Interviewer: This site on NADH:ubiquinone oxidoreductase from Pseudomonadota sets greasy side chains beside a cluster of arginines. How does a helical minibinder of 65 residues accommodate both?

The target sequence is: MPLPHHIKIFNDTVMGGRSNSQVRISNQAIHFSGEVSLANNGGFASMRSQWPWVHRPVISQHIDTIQITVQGDGKRYQFRLFTADNSDGSAYVYDFETVDKETAVITIALSVFSARFRGRAIQKPDLKLDNILEYGLLIGDKQVGCFSLCFKGIELIGN

The starting binder is: NPVTYEQMIAIDLFVDVKGRKYLEEALKENPGLSKKEQKALEKAIQKAMKKYYKQLVKEAAKANQ

Designer: Its first helix lays hydrophobic residues against the target's phenylalanines and acids against its arginines, while the second adds contacts alongside. Every structure and outcome here is a prediction, with no binding measured.

Interviewer: What do L13→K, F14→Y and G19→S together do to the strength of the complex?

Designer: They are predicted to weaken it, leaving no reliable pose. Binder L13 originally rests against target F44, R80 and L138, where lysine may bring unwelcome charge, but the three effects cannot be separated.

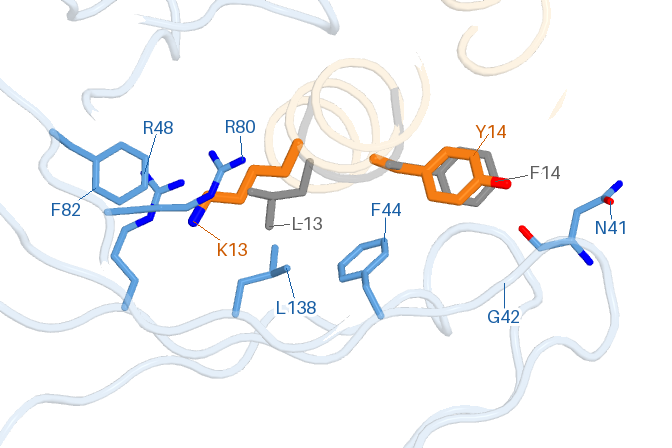
L13→K and F14→Y overlaid on the earlier pose near target F44 and R80, with old side chains gray, new ones orange and target residues blue. These views use one predicted model apiece and draw its polar contacts as dashes; the discussion ignores those that don't recur across predictions.

Interviewer: Describe the change in affinity from I11→V, L13→T and F14→Y.

Designer: Predicted affinity falls, and the binder's placement becomes uncertain. Shortening I11, which touches target M15, and making position 13 polar could both cost hydrophobic contact.

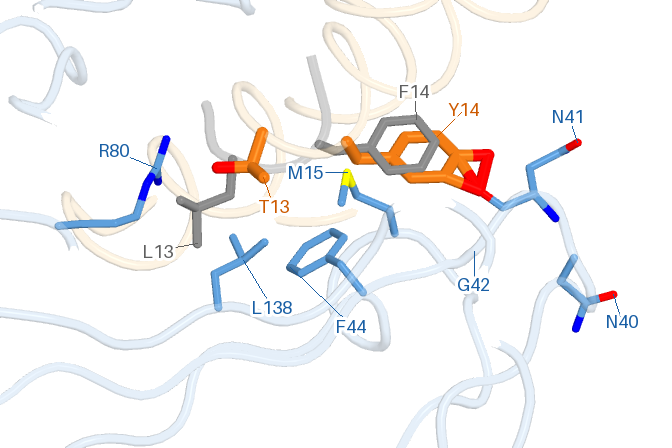
L13→T and F14→Y near target F44, R80 and L138.

Interviewer: If the binder carried E6→M, F14→M and K18→V, would binding get stronger?

Designer: No, it is expected to weaken. In the current lead, E6 meets target F10, F14 covers target N41, G42 and F44, and K18 grazes that asparagine. The mutant has no dependable pose to show which replacement matters.

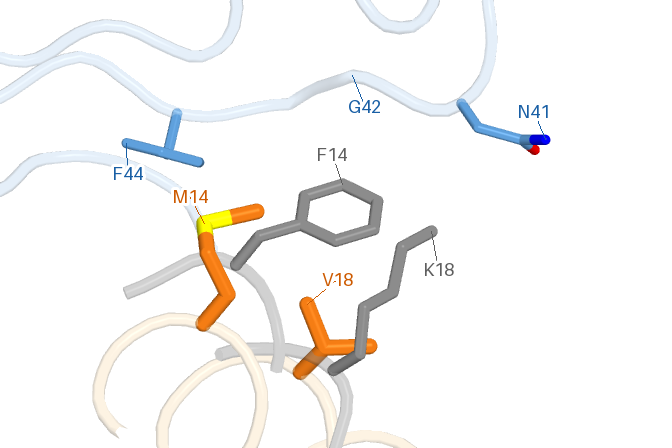
F14→M and K18→V overlaid on the earlier pose beside target N41, G42 and F44.

Interviewer: What do Q7→W, V15→T and G19→Q do to the complex?

Designer: They weaken it in the prediction, with no settled arrangement. Binder Q7 lies against target V14, V15 against target R118, and G19 just reaches target G119. Added bulk or polarity could be responsible.

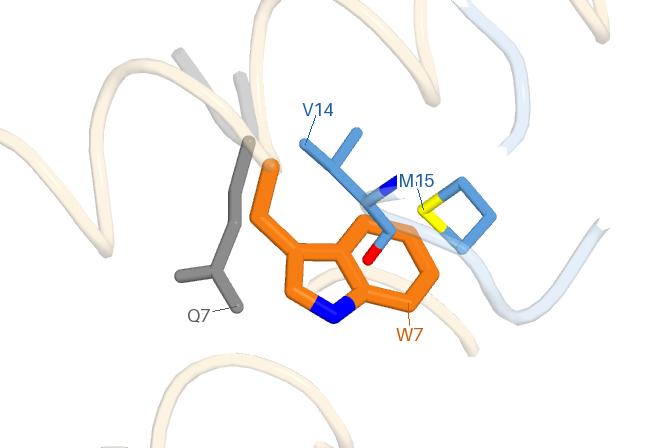
Q7→W overlaid on the earlier pose near target V14 and M15.

Interviewer: Describe the effect of F14→V, D16→E and R20→N.

Designer: Predicted affinity drops, and the pose is doubtful. Binder D16 forms salt bridges with target R80 and R116 and hydrogen-bonds to the target's G119 backbone, while R20 pairs with target D95. The replacements may disturb this network, though none is isolated.

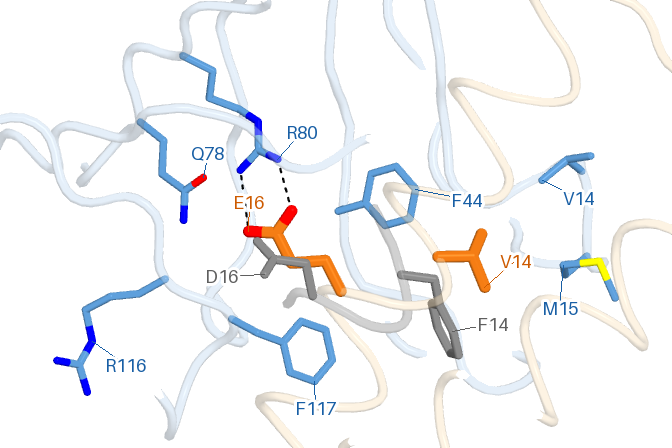
D16→E and F14→V with target F44, R80 and R116.

Interviewer: Would D16→E, Y53→I and L56→P make binding stronger?

Designer: No, the prediction is weaker, without a trustworthy pose. Glutamate lengthens the acid at 16, isoleucine cannot make Y53's hydrogen bond to target R118, and proline may distort the second helix beside target M15. Any could contribute.

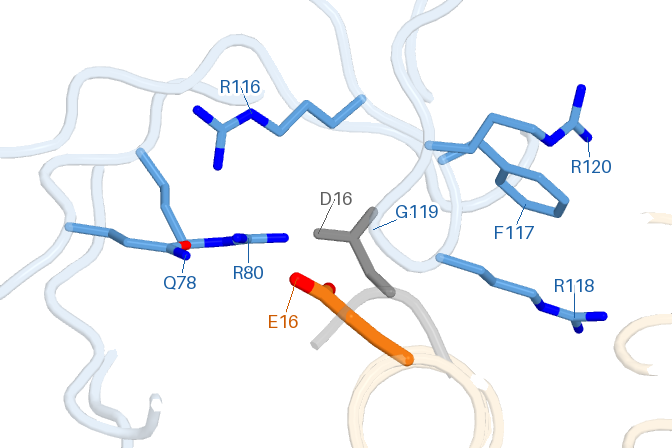
D16→E among target R80, R116 and R118.

Interviewer: What does E42→K alone do?

Designer: It weakens the modelled complex and leaves the docking unclear. Binder E42 has no consistent contact with the target, so contacts do not explain this.

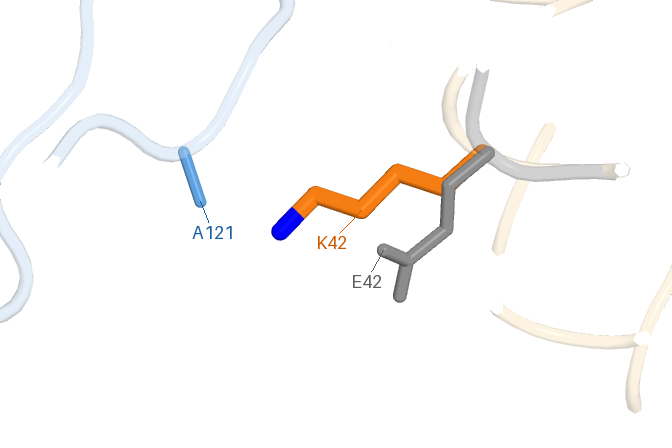
E42→K overlaid on the earlier pose, with target A121.

Interviewer: How does affinity change with L56→I?

Designer: Predicted affinity holds steady. Both side chains lean on target M15, suggesting that either hydrophobic shape serves. The current lead keeps leucine.

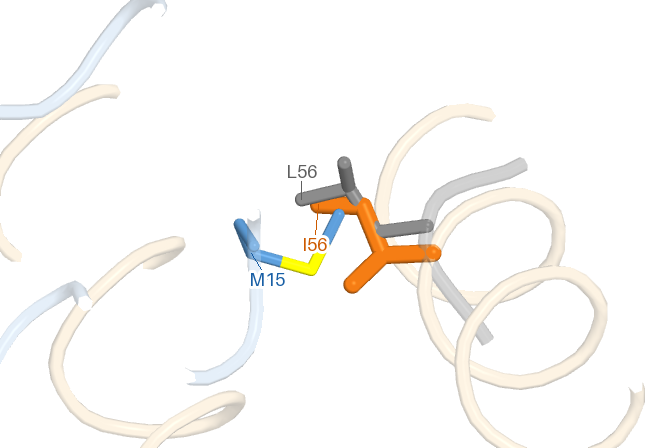
L56→I beside target M15.

Interviewer: With V15→S, would binding get stronger?

Designer: No, it is expected to weaken, and no clear pose emerges. The binder's valine sits against target R118. Arginine has a hydrocarbon stem, which small, polar serine probably covers poorly.

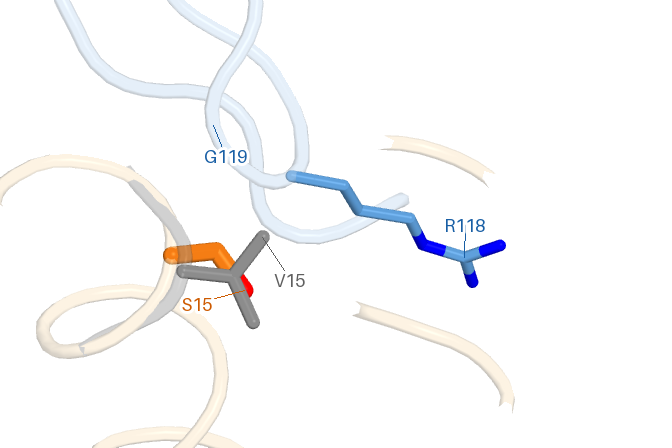
V15→S near target R118 and G119.

Interviewer: What do Q7→F, F14→N and Y53→D do to the complex?

Designer: They are predicted to weaken it, with the binder's position unresolved. The original residues touch target V14, F44 and R118, respectively. Losing the rings at 14 and 53 may cost packing, but the blame cannot be divided.

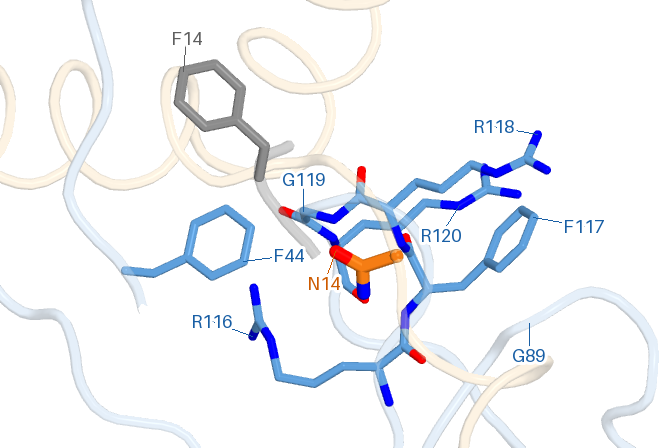
F14→N overlaid on the earlier pose, with target F44 and R118.

Interviewer: Describe the change from V15→E.

Designer: Predicted affinity falls, again without a credible pose. An acid near target R118 sounds attractive, but binder D12 already pairs with it. Together with the serine and threonine mutants, this suggests position 15 needs nonpolar contact.

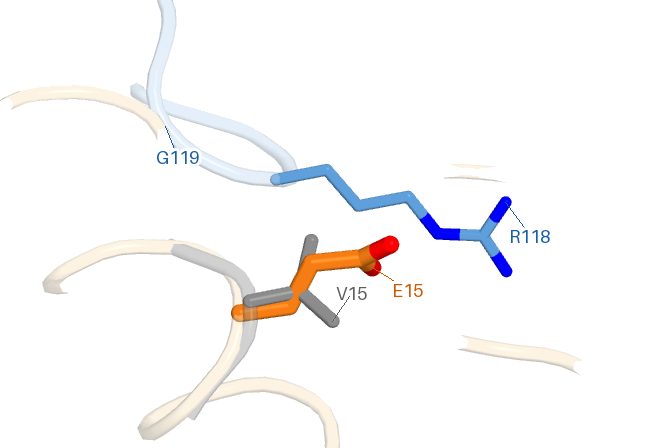
V15→E near target R118 and G119.

Interviewer: Would F14→Y by itself strengthen binding?

Designer: No, computed binding stays about the same, so it is not kept. Tyrosine retains target N41 and F44, trades G42 for M15, and hydrogen-bonds to the N41 backbone. The earlier losses involving this replacement therefore probably depend on its companions.

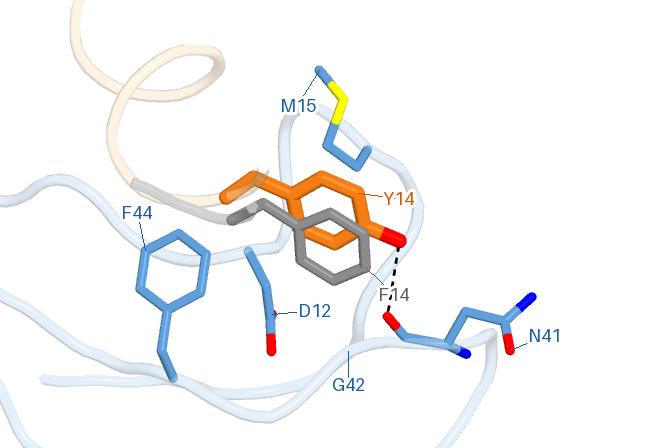
F14→Y among target M15, N41, G42 and F44.

Interviewer: What does L13→W do to the complex?

Designer: It weakens it in the prediction, and the pose becomes unreliable. Tryptophan may be too large for leucine's space between target F44, R80 and L138.

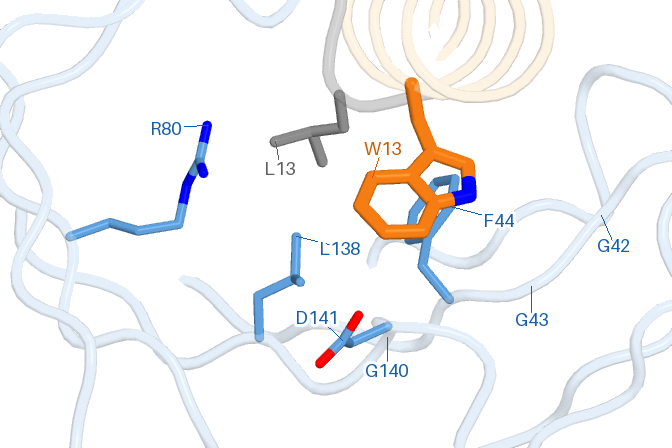
L13→W near target F44, R80 and L138.

Interviewer: Describe the change in affinity from K21→E.

Designer: Predicted affinity rises sharply, and this mutant becomes the current lead. The lysine only brushes target D141, whereas glutamate lies against target K142. Reversing the charge plausibly suits that lysine and the generally basic site, although no salt bridge appears there.

Other contacts shift too. Binder V17 gains target F44, K18 hydrogen-bonds to the target's N41 backbone, and L13 trades target L138 for F10. Binder F14 leaves target G42, and R20 is no longer close to the like charge of target R116.

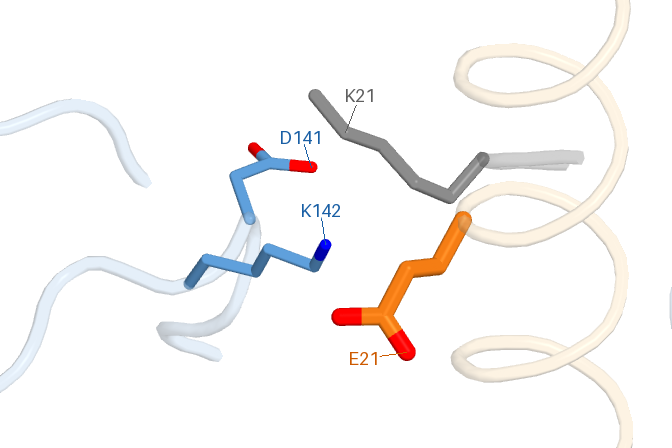
K21→E beside target D141 and K142.

Interviewer: If that binder also carried L13→V, F14→G and E25→Q, would binding get stronger?

Designer: Yes, it is predicted to strengthen, and all three carry forward into the current lead. Yet each position makes less contact. Valine keeps target F44 but loses F10 and R80, glycine only skims target M15 and F44, and glutamine gives up the salt bridge to target K142.

Binder K18 now reaches target M15, and I11 moves from there to target V14. Smaller residues may let the helix settle differently, but the contacts do not clearly explain the gain, and no single replacement earns the credit.

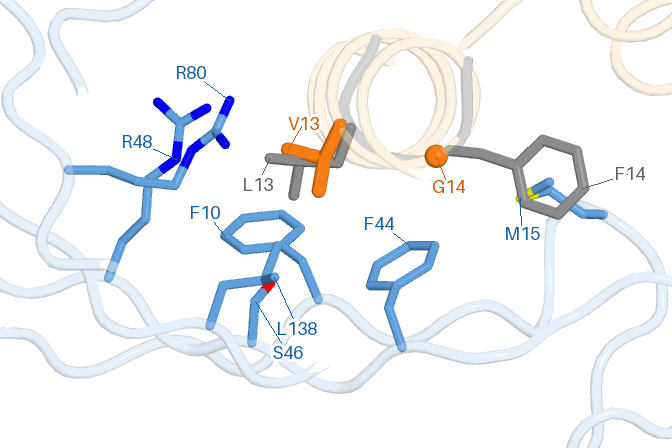
L13→V and F14→G near target F10, M15, F44 and R80.

Interviewer: What does E21→L do to the complex?

Designer: It weakens the modelled complex, so glutamate stays. Leucine leaves target K142 and scarcely reaches D141. Binder R20 loses its salt bridge to target D141, and K18 and Y22 lose hydrogen bonds to the target's N41 side chain, though K18 gains one to its backbone. Since glutamate outperforms both lysine and leucine, the negative charge itself probably helps.

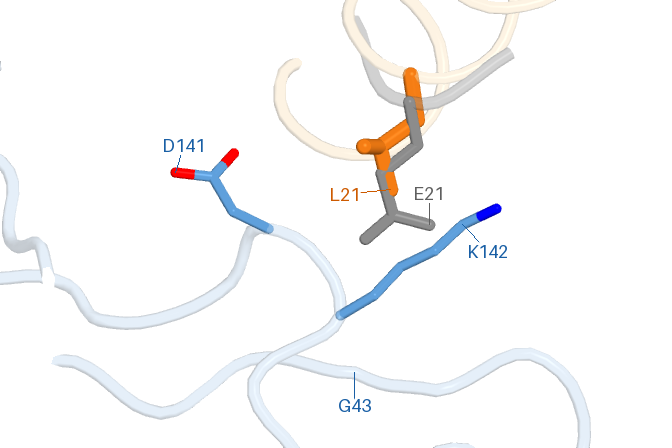
E21→L near target D141 and K142.

Interviewer: Describe the change from R20→Q.

Designer: Predicted affinity holds steady, and arginine stays. It forms salt bridges with target D95 and D141 but sits near positive R76 and R116. Glutamine sheds both attraction and repulsion and hydrogen-bonds to target R116. Binder D16 and Q46 gain hydrogen bonds to the target's R118 backbone, while binder D12 loses its salt bridge there. These changes may roughly cancel.

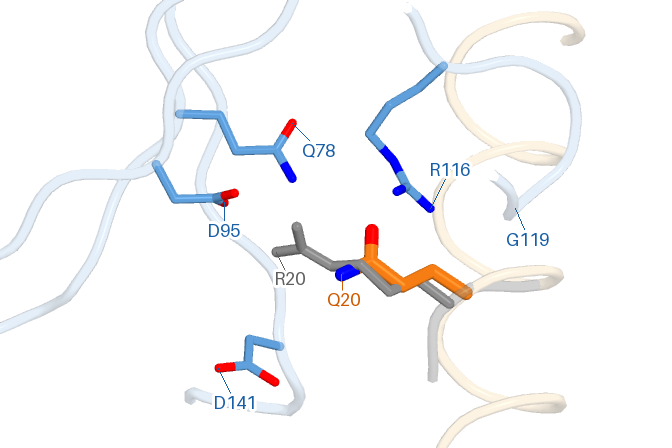
R20→Q among target D95, R116 and D141.

Interviewer: Which design comes out best overall?

Designer: The one carrying K21→E, L13→V, F14→G and E25→Q. It is predicted to bind far better than the start, with a confidently modelled interface.

Its sequence is: NPVTYEQMIAIDVGVDVKGREYLEQALKENPGLSKKEQKALEKAIQKAMKKYYKQLVKEAAKANQ

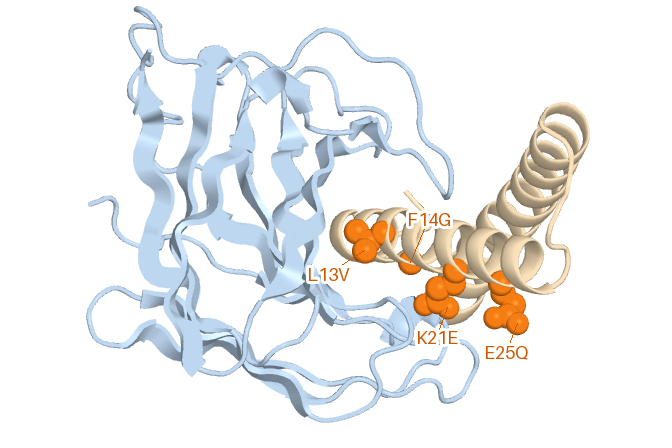
The whole final complex, with the target pale blue, the binder pale orange and side chains that differ from the start as orange spheres.

Interviewer: What does this target want from a binder?

Designer: The predictions favor, most clearly, an acid at binder position 21 beside target K142. They favor keeping D12 and D16 against the target's arginines, with nonpolar V15 and aromatic Y53 on target R118, although only valine's role is examined alone.

Modest hydrophobic residues at binder 9, 10, 11, 13 and 17 cover target F10, V14, F44 and L138, while K18, Y22 and Y52 hydrogen-bond to target N41. Position 14 needs no ring in the final setting, 20 accepts arginine or glutamine, and 56 accepts leucine or isoleucine.

The predictions argue against tryptophan and possibly polar residues at 13, serine or glutamate at 15, lysine or leucine at 21, and, for unclear reasons, lysine at 42.